# Side chains at the interface of a minibinder and RNA polymerase subunit epsilon

The starting design is a helical minibinder of 74 residues, modelled against DNA-directed RNA polymerase subunit epsilon from Lactobacillaceae. All structures and effects on binding described here come from computation, not from measurement.

Target sequence: MTFKVYYQPSKKSNPKRENTHVMYFEAKDEVEARHLVETHFPEYNVEFIEALDEATLEYEKQSVNFKLTEF

Starting design: SSPEELDAEIALLEAQAEDTQELIDRILRDYPALAQGGGALRSVPPVIVELYPKFTAEYERLKRRLAAARRRRQ

The two are predicted to dock like this:
């Protein structure tokens, strides 16, 4: 299952649109997805975690910034 | 919500709305029949016919939440 995660790369800055980033990765469920991000990127401020269905994922893959993160 | 929490919410909603709008723009580019409706939808895969209103509803929801968050931030 592919997850889309919105985050700020640092908890020290004022939140801004320009500092809101997205990463994509595979996990079996949201609990594992949150654990993976919090374990590997403890400095990130995780704003939102979303599971993507297959059709949505196909359109997200067309983004110039799309990349699957591997842990 | 504190000003910092509202700023974070606004930044998130702006990013989500931008992403959703891009997906809508791409799906309309791939399937222009969605803008026409009616019988033209026969040329569109059923999963896409279901997905398009999901994206547009999500976009409208995000815009409403964004407007509300901006009002609270003022």

Binder helix 1 supplies most of the interface. Its early turns lie along the target's P15, K16 and R17, its middle crosses strand residues K4, Y6, E47 and F48, and its far end reaches the target helix carrying Y59. Binder helix 4 adds contacts with the target's D53, A55, T56 and Y59.

Each variant makes one replacement in the incumbent, the best design so far, and is compared with it.

## Around the target's Y59 helix

What does R26W, late in binder helix 1, do? Predicted affinity falls sharply, and the incumbent stands. R26 hydrogen-bonds to the backbone of the target's Y59 and lies against Y59, Q62 and S63, whereas the tryptophan variant cannot be placed reliably. A rigid ring probably cannot reproduce arginine's reach and hydrogen bonding.

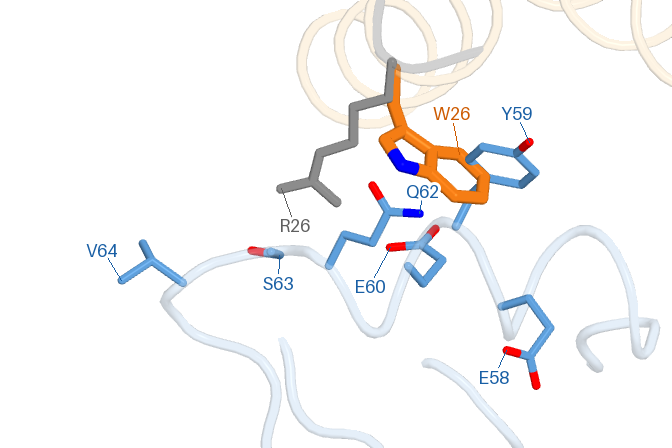
R26W overlaid on the earlier pose near target Y59, Q62 and S63, with the old side chain gray, the new one orange and target residues blue. The close-ups each come from a single predicted structure, whose polar contacts are dashed; the description keeps to bonds found in a majority of the models.

How does L51M fare in binder helix 4? It is expected to reduce affinity greatly, so leucine stays. L51 rests against the target's A55, and with methionine no dependable binding arrangement emerges. Both side chains are hydrophobic, which suggests that leucine's branched shape matters here.

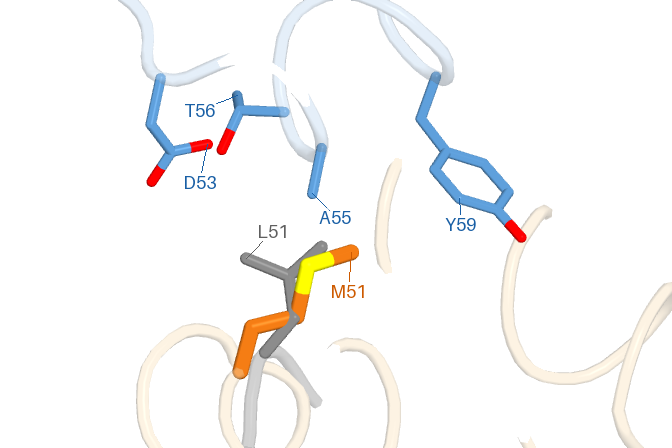
L51M overlaid on the earlier pose, beside target D53, A55, T56 and Y59.

## The target's strands and the interface margins

What follows from Q16M, midway along binder helix 1? Predicted affinity rises, and this variant becomes the incumbent. Q16 contacts only the target's Y6, while M16 reaches F48 as well. A flexible, nonpolar side chain plausibly suits these aromatic rings better than a polar amide does.

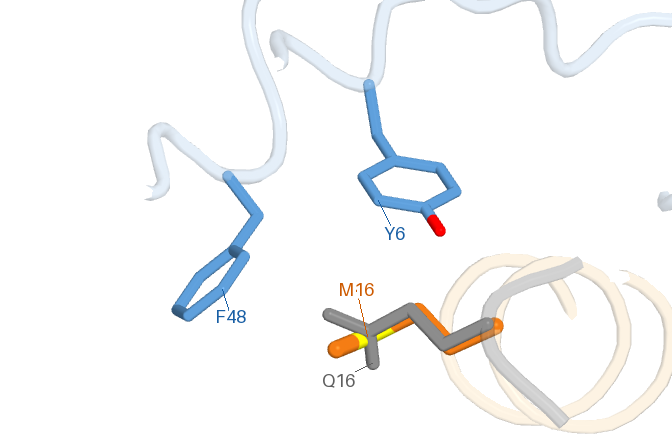
Q16M with target Y6 and F48.

What happens with A15V, one position earlier? Predicted affinity falls, and alanine is kept. Either residue sits against the target's Y6, R17 and T20, so the contacts alone do not explain the loss. Valine may crowd the site, and its branching is generally less favorable in a helix.

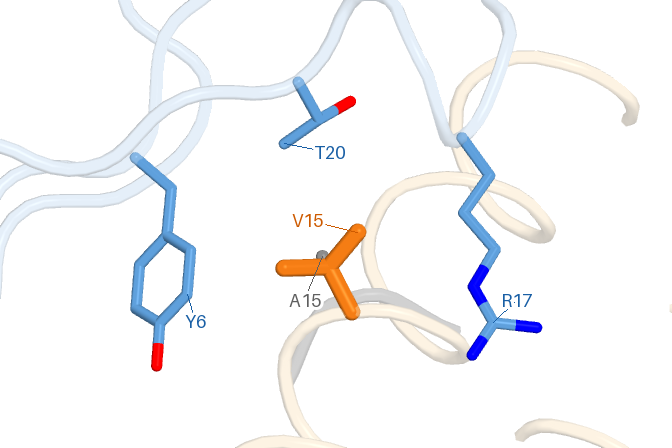
A15V with target Y6, R17 and T20.

Does reversing a charge in binder helix 4 with R65E matter? Predicted affinity is about the same, and the replacement is not carried forward. Neither side chain keeps contact with the target. Elsewhere, binder R26 loses touch with target S63 and binder D30 loses its hydrogen bond to target Y59, apparently at little cost.

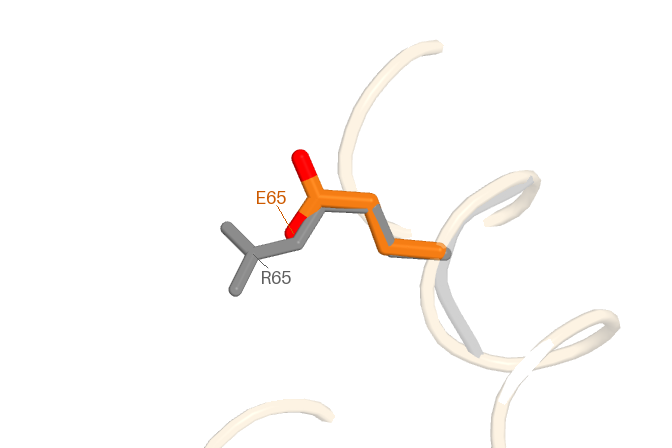
R65E, with no target residue near enough to be drawn.

What comes of enlarging a helix 1 side chain with A11W? The replacement is expected to reduce affinity and is set aside. A11 nestles against the target's P15 and K16. Tryptophan keeps P15 but trades K16 for R17, and binder A15 loses contact with target Y6. The large ring may nudge the helix away from the strands.

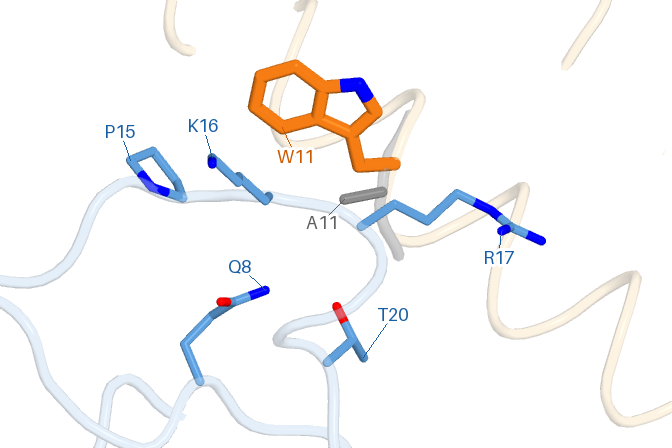
A11W with target Q8, P15, K16, R17 and T20.

How does the binder respond to M16Y? Predicted affinity falls steeply, so methionine remains. M16 lies against the target's Y6 and F48, but the tyrosine variant has no trustworthy placement. Taken with the glutamine result, this suggests that the site favors a nonpolar side chain able to bend around the rings.

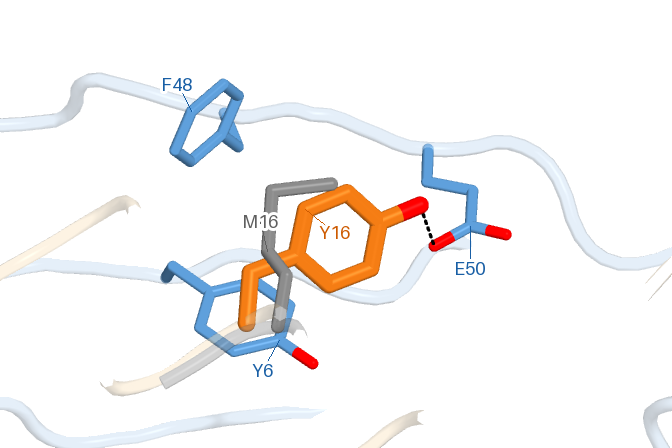
M16Y with target Y6, F48 and E50.

## Along binder helix 1

What is the effect of shortening a side chain with I27A? It is expected to enhance affinity, and A27 joins M16 in the incumbent. I27 presses against the target's Y59 and forms a backbone hydrogen bond to it, while alanine keeps only the bond.

The surroundings change too. Y59 gains hydrogen bonds with the binder's L23 backbone and R26, and binder F55 shifts its contact from target T56 to Y59. Binder R26 gives up target S63, and binder D30 its bond to Y59. The smaller residue probably lets the tyrosine settle more closely among its neighbors.

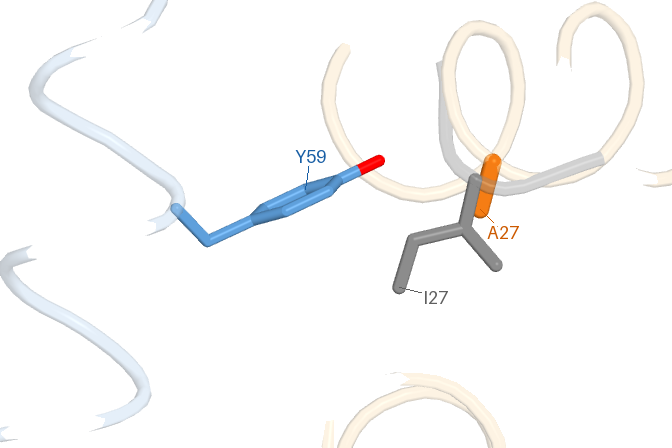
I27A with target Y59.

What does introducing a charge with L12K do? Predicted affinity falls a long way, and leucine is retained. L12 covers the target's Y6, E47 and F48. Lysine holds no lasting contact, and the binder adopts a different pose. Leucine likely serves as a hydrophobic anchor, in a place where burying a charge would be costly.

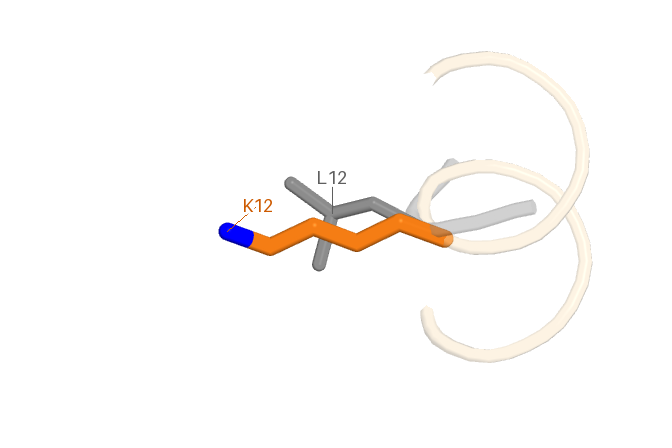
L12K with the old binder overlaid on the new pose and no target residue near enough to be drawn.

How does A8M, early in the helix, compare? Predicted affinity is essentially unchanged, so the incumbent keeps alanine. A8 meets the target's P15, and methionine extends to E47 as well. An added contact at the rim may bury too little surface to matter.

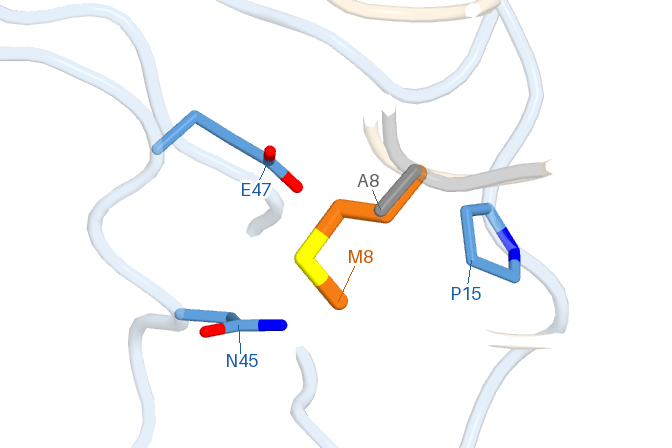
A8M with target P15, N45 and E47.

What does R26W do now that the binder carries M16 and A27? Again it is expected to reduce affinity severely, and arginine stays. In this incumbent, R26 hydrogen-bonds to both the backbone and the side chain of the target's Y59 and lies along Y59 and Q62. Tryptophan leaves the binding arrangement uncertain. The same result in both backgrounds supports a role for arginine's polar reach.

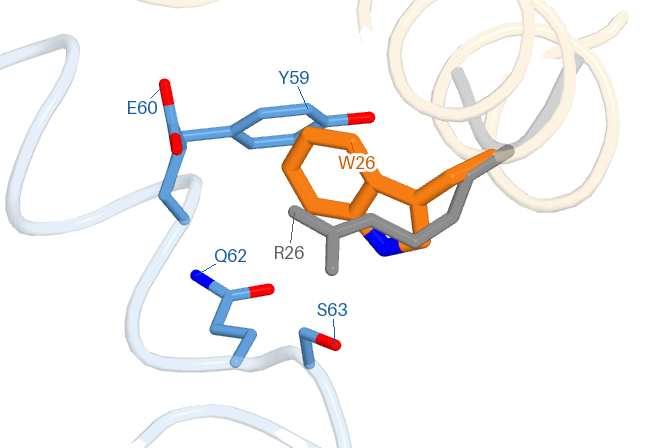
R26W overlaid on the earlier pose, beside target Y59, E60, Q62 and S63.

What if E18F exchanges an acid for an aromatic ring? Predicted affinity falls, and glutamate is kept. The salt bridge from E18 to the target's R17 gives way to simple packing. Binder A15 also loses contact with target Y6 and R17, and binder D19 no longer rests against Y6. A ring can lie against arginine, but here that seems a poor substitute for charge pairing.

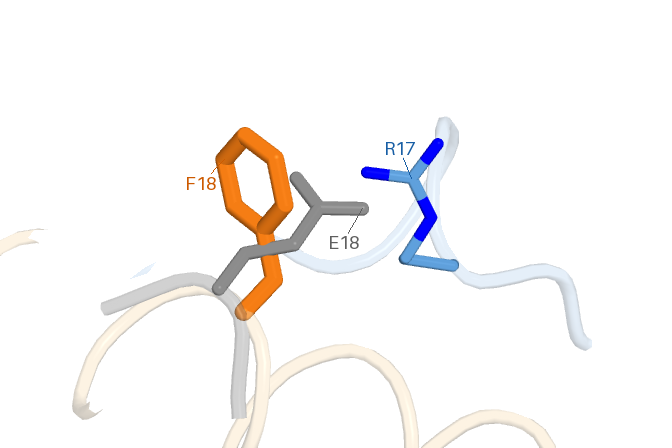
E18F with target R17.

Does removing a charge with D25S make a difference? Predicted affinity holds roughly steady, and the incumbent is unchanged. Neither aspartate nor serine engages the target consistently, which probably explains the indifference of a position right beside binder R26.

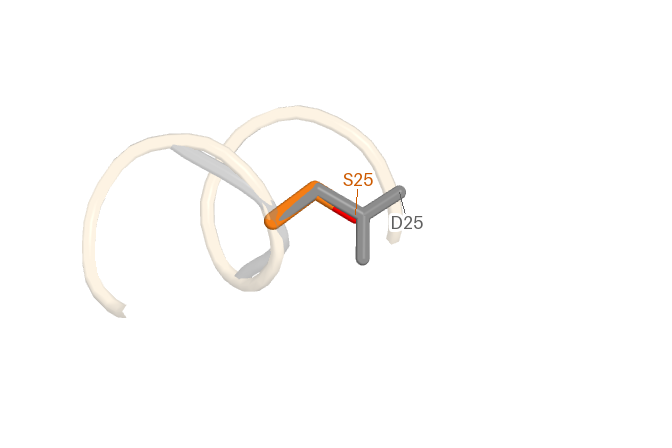
D25S, with no target residue near enough to be drawn.

## Binder helix 4 and the rim of the interface

What results from I48E in helix 4? Predicted affinity falls heavily, so isoleucine remains. I48 sits against the target's Y59, while the glutamate variant yields no convincing complex. A carboxylate is costly to strip of water and probably cannot replace the nonpolar support for that ring.

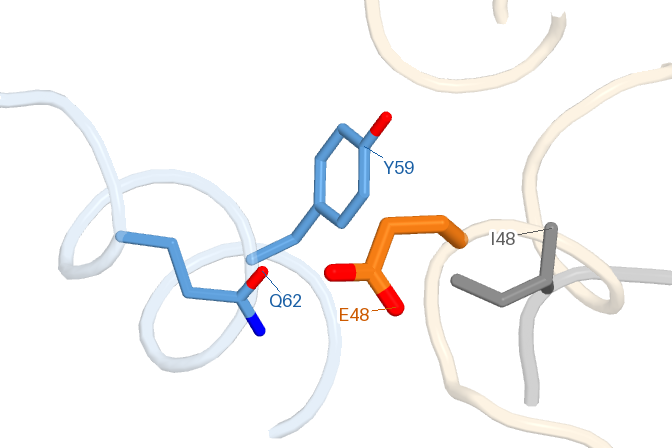
I48E overlaid on the earlier pose, beside target Y59 and Q62.

How does the charge reversal E58R fare, farther along the same helix? Predicted affinity rises, and R58 is carried forward with M16 and A27. The binder's E58 has no stable partner on the target, whereas arginine forms a salt bridge with the target's E50. The long, positive side chain appears to extend the interface to an acid that glutamate would tend to repel.

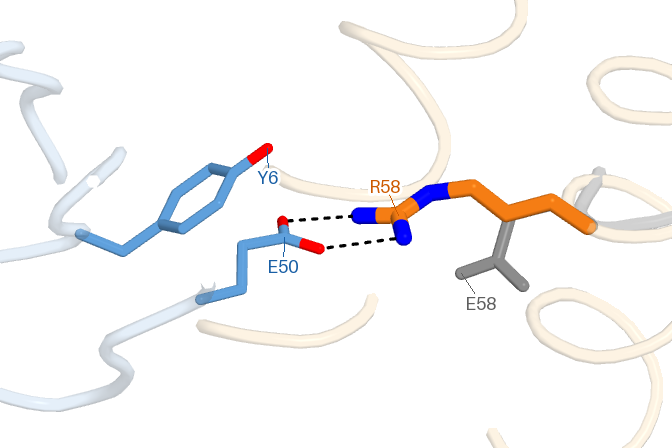
E58R with target Y6 and E50.

What does D7V change near the start of binder helix 1? Predicted affinity stays about level, and the replacement is not adopted. Both residues only graze the target's P15. Elsewhere, binder L51 gains contact with target T56, binder A15 loses target Y6, and binder D19 comes near the like-charged target E60. These shifts may offset one another.

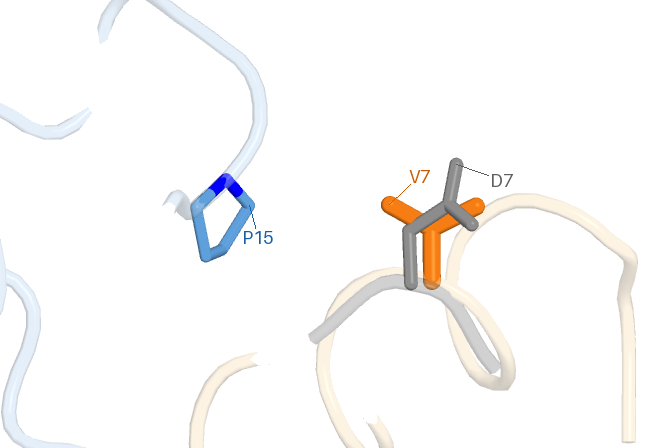
D7V with target P15.

What happens when R58Y puts an aromatic residue in helix 4? It is expected to reduce affinity, so arginine stays. The salt bridge with the target's E50 disappears, and tyrosine merely brushes that residue. Since arginine outranks both glutamate and tyrosine here, positive charge is the likely advantage.

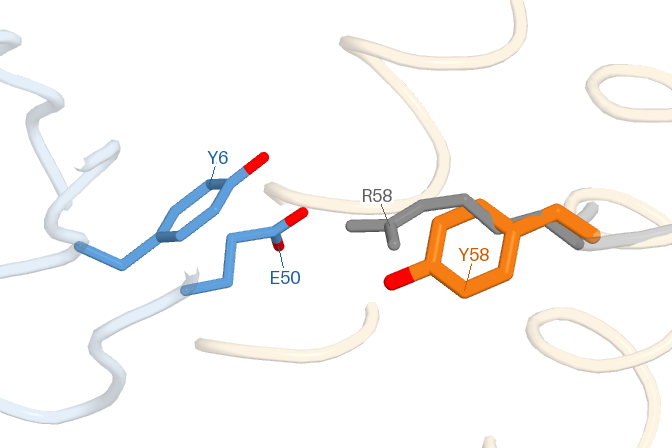
R58Y with target Y6 and E50.

## The whole interface

The best design carries Q16M, I27A and E58R. Its predicted affinity is far above that of the starting design, and its interface is modelled with confidence.

Final design: SSPEELDAEIALLEAMAEDTQELIDRALRDYPALAQGGGALRSVPPVIVELYPKFTARYERLKRRLAAARRRRQ

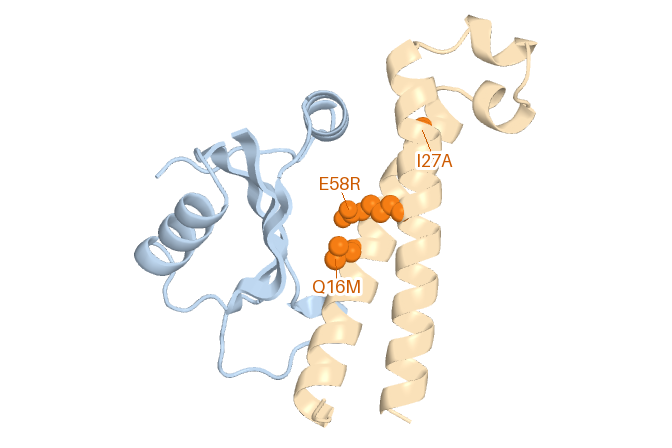
The final complex, with the target pale blue, the binder pale orange and the side chains that differ from the start shown as orange spheres.

The predictions favor a binder that covers the target's Y6 and F48 with nonpolar side chains, namely leucine at position 12 and flexible methionine at 16, with small alanines at 11 and 15. Around the target's Y59, they favor arginine at binder position 26 for hydrogen bonding, alanine at 27 to leave room, and branched hydrophobic residues at 48 and 51. Toward the edges, they favor complementary charges, pairing binder E18 with target R17 and binder R58 with target E50.

The replacements tried at binder positions 7, 8, 25 and 65 make little computed difference. The predictions argue against charge at 12 or 48, extra bulk at 11, 15 or 27, methionine at 51, and aromatic rings in place of the binder's M16, E18, R26 or R58.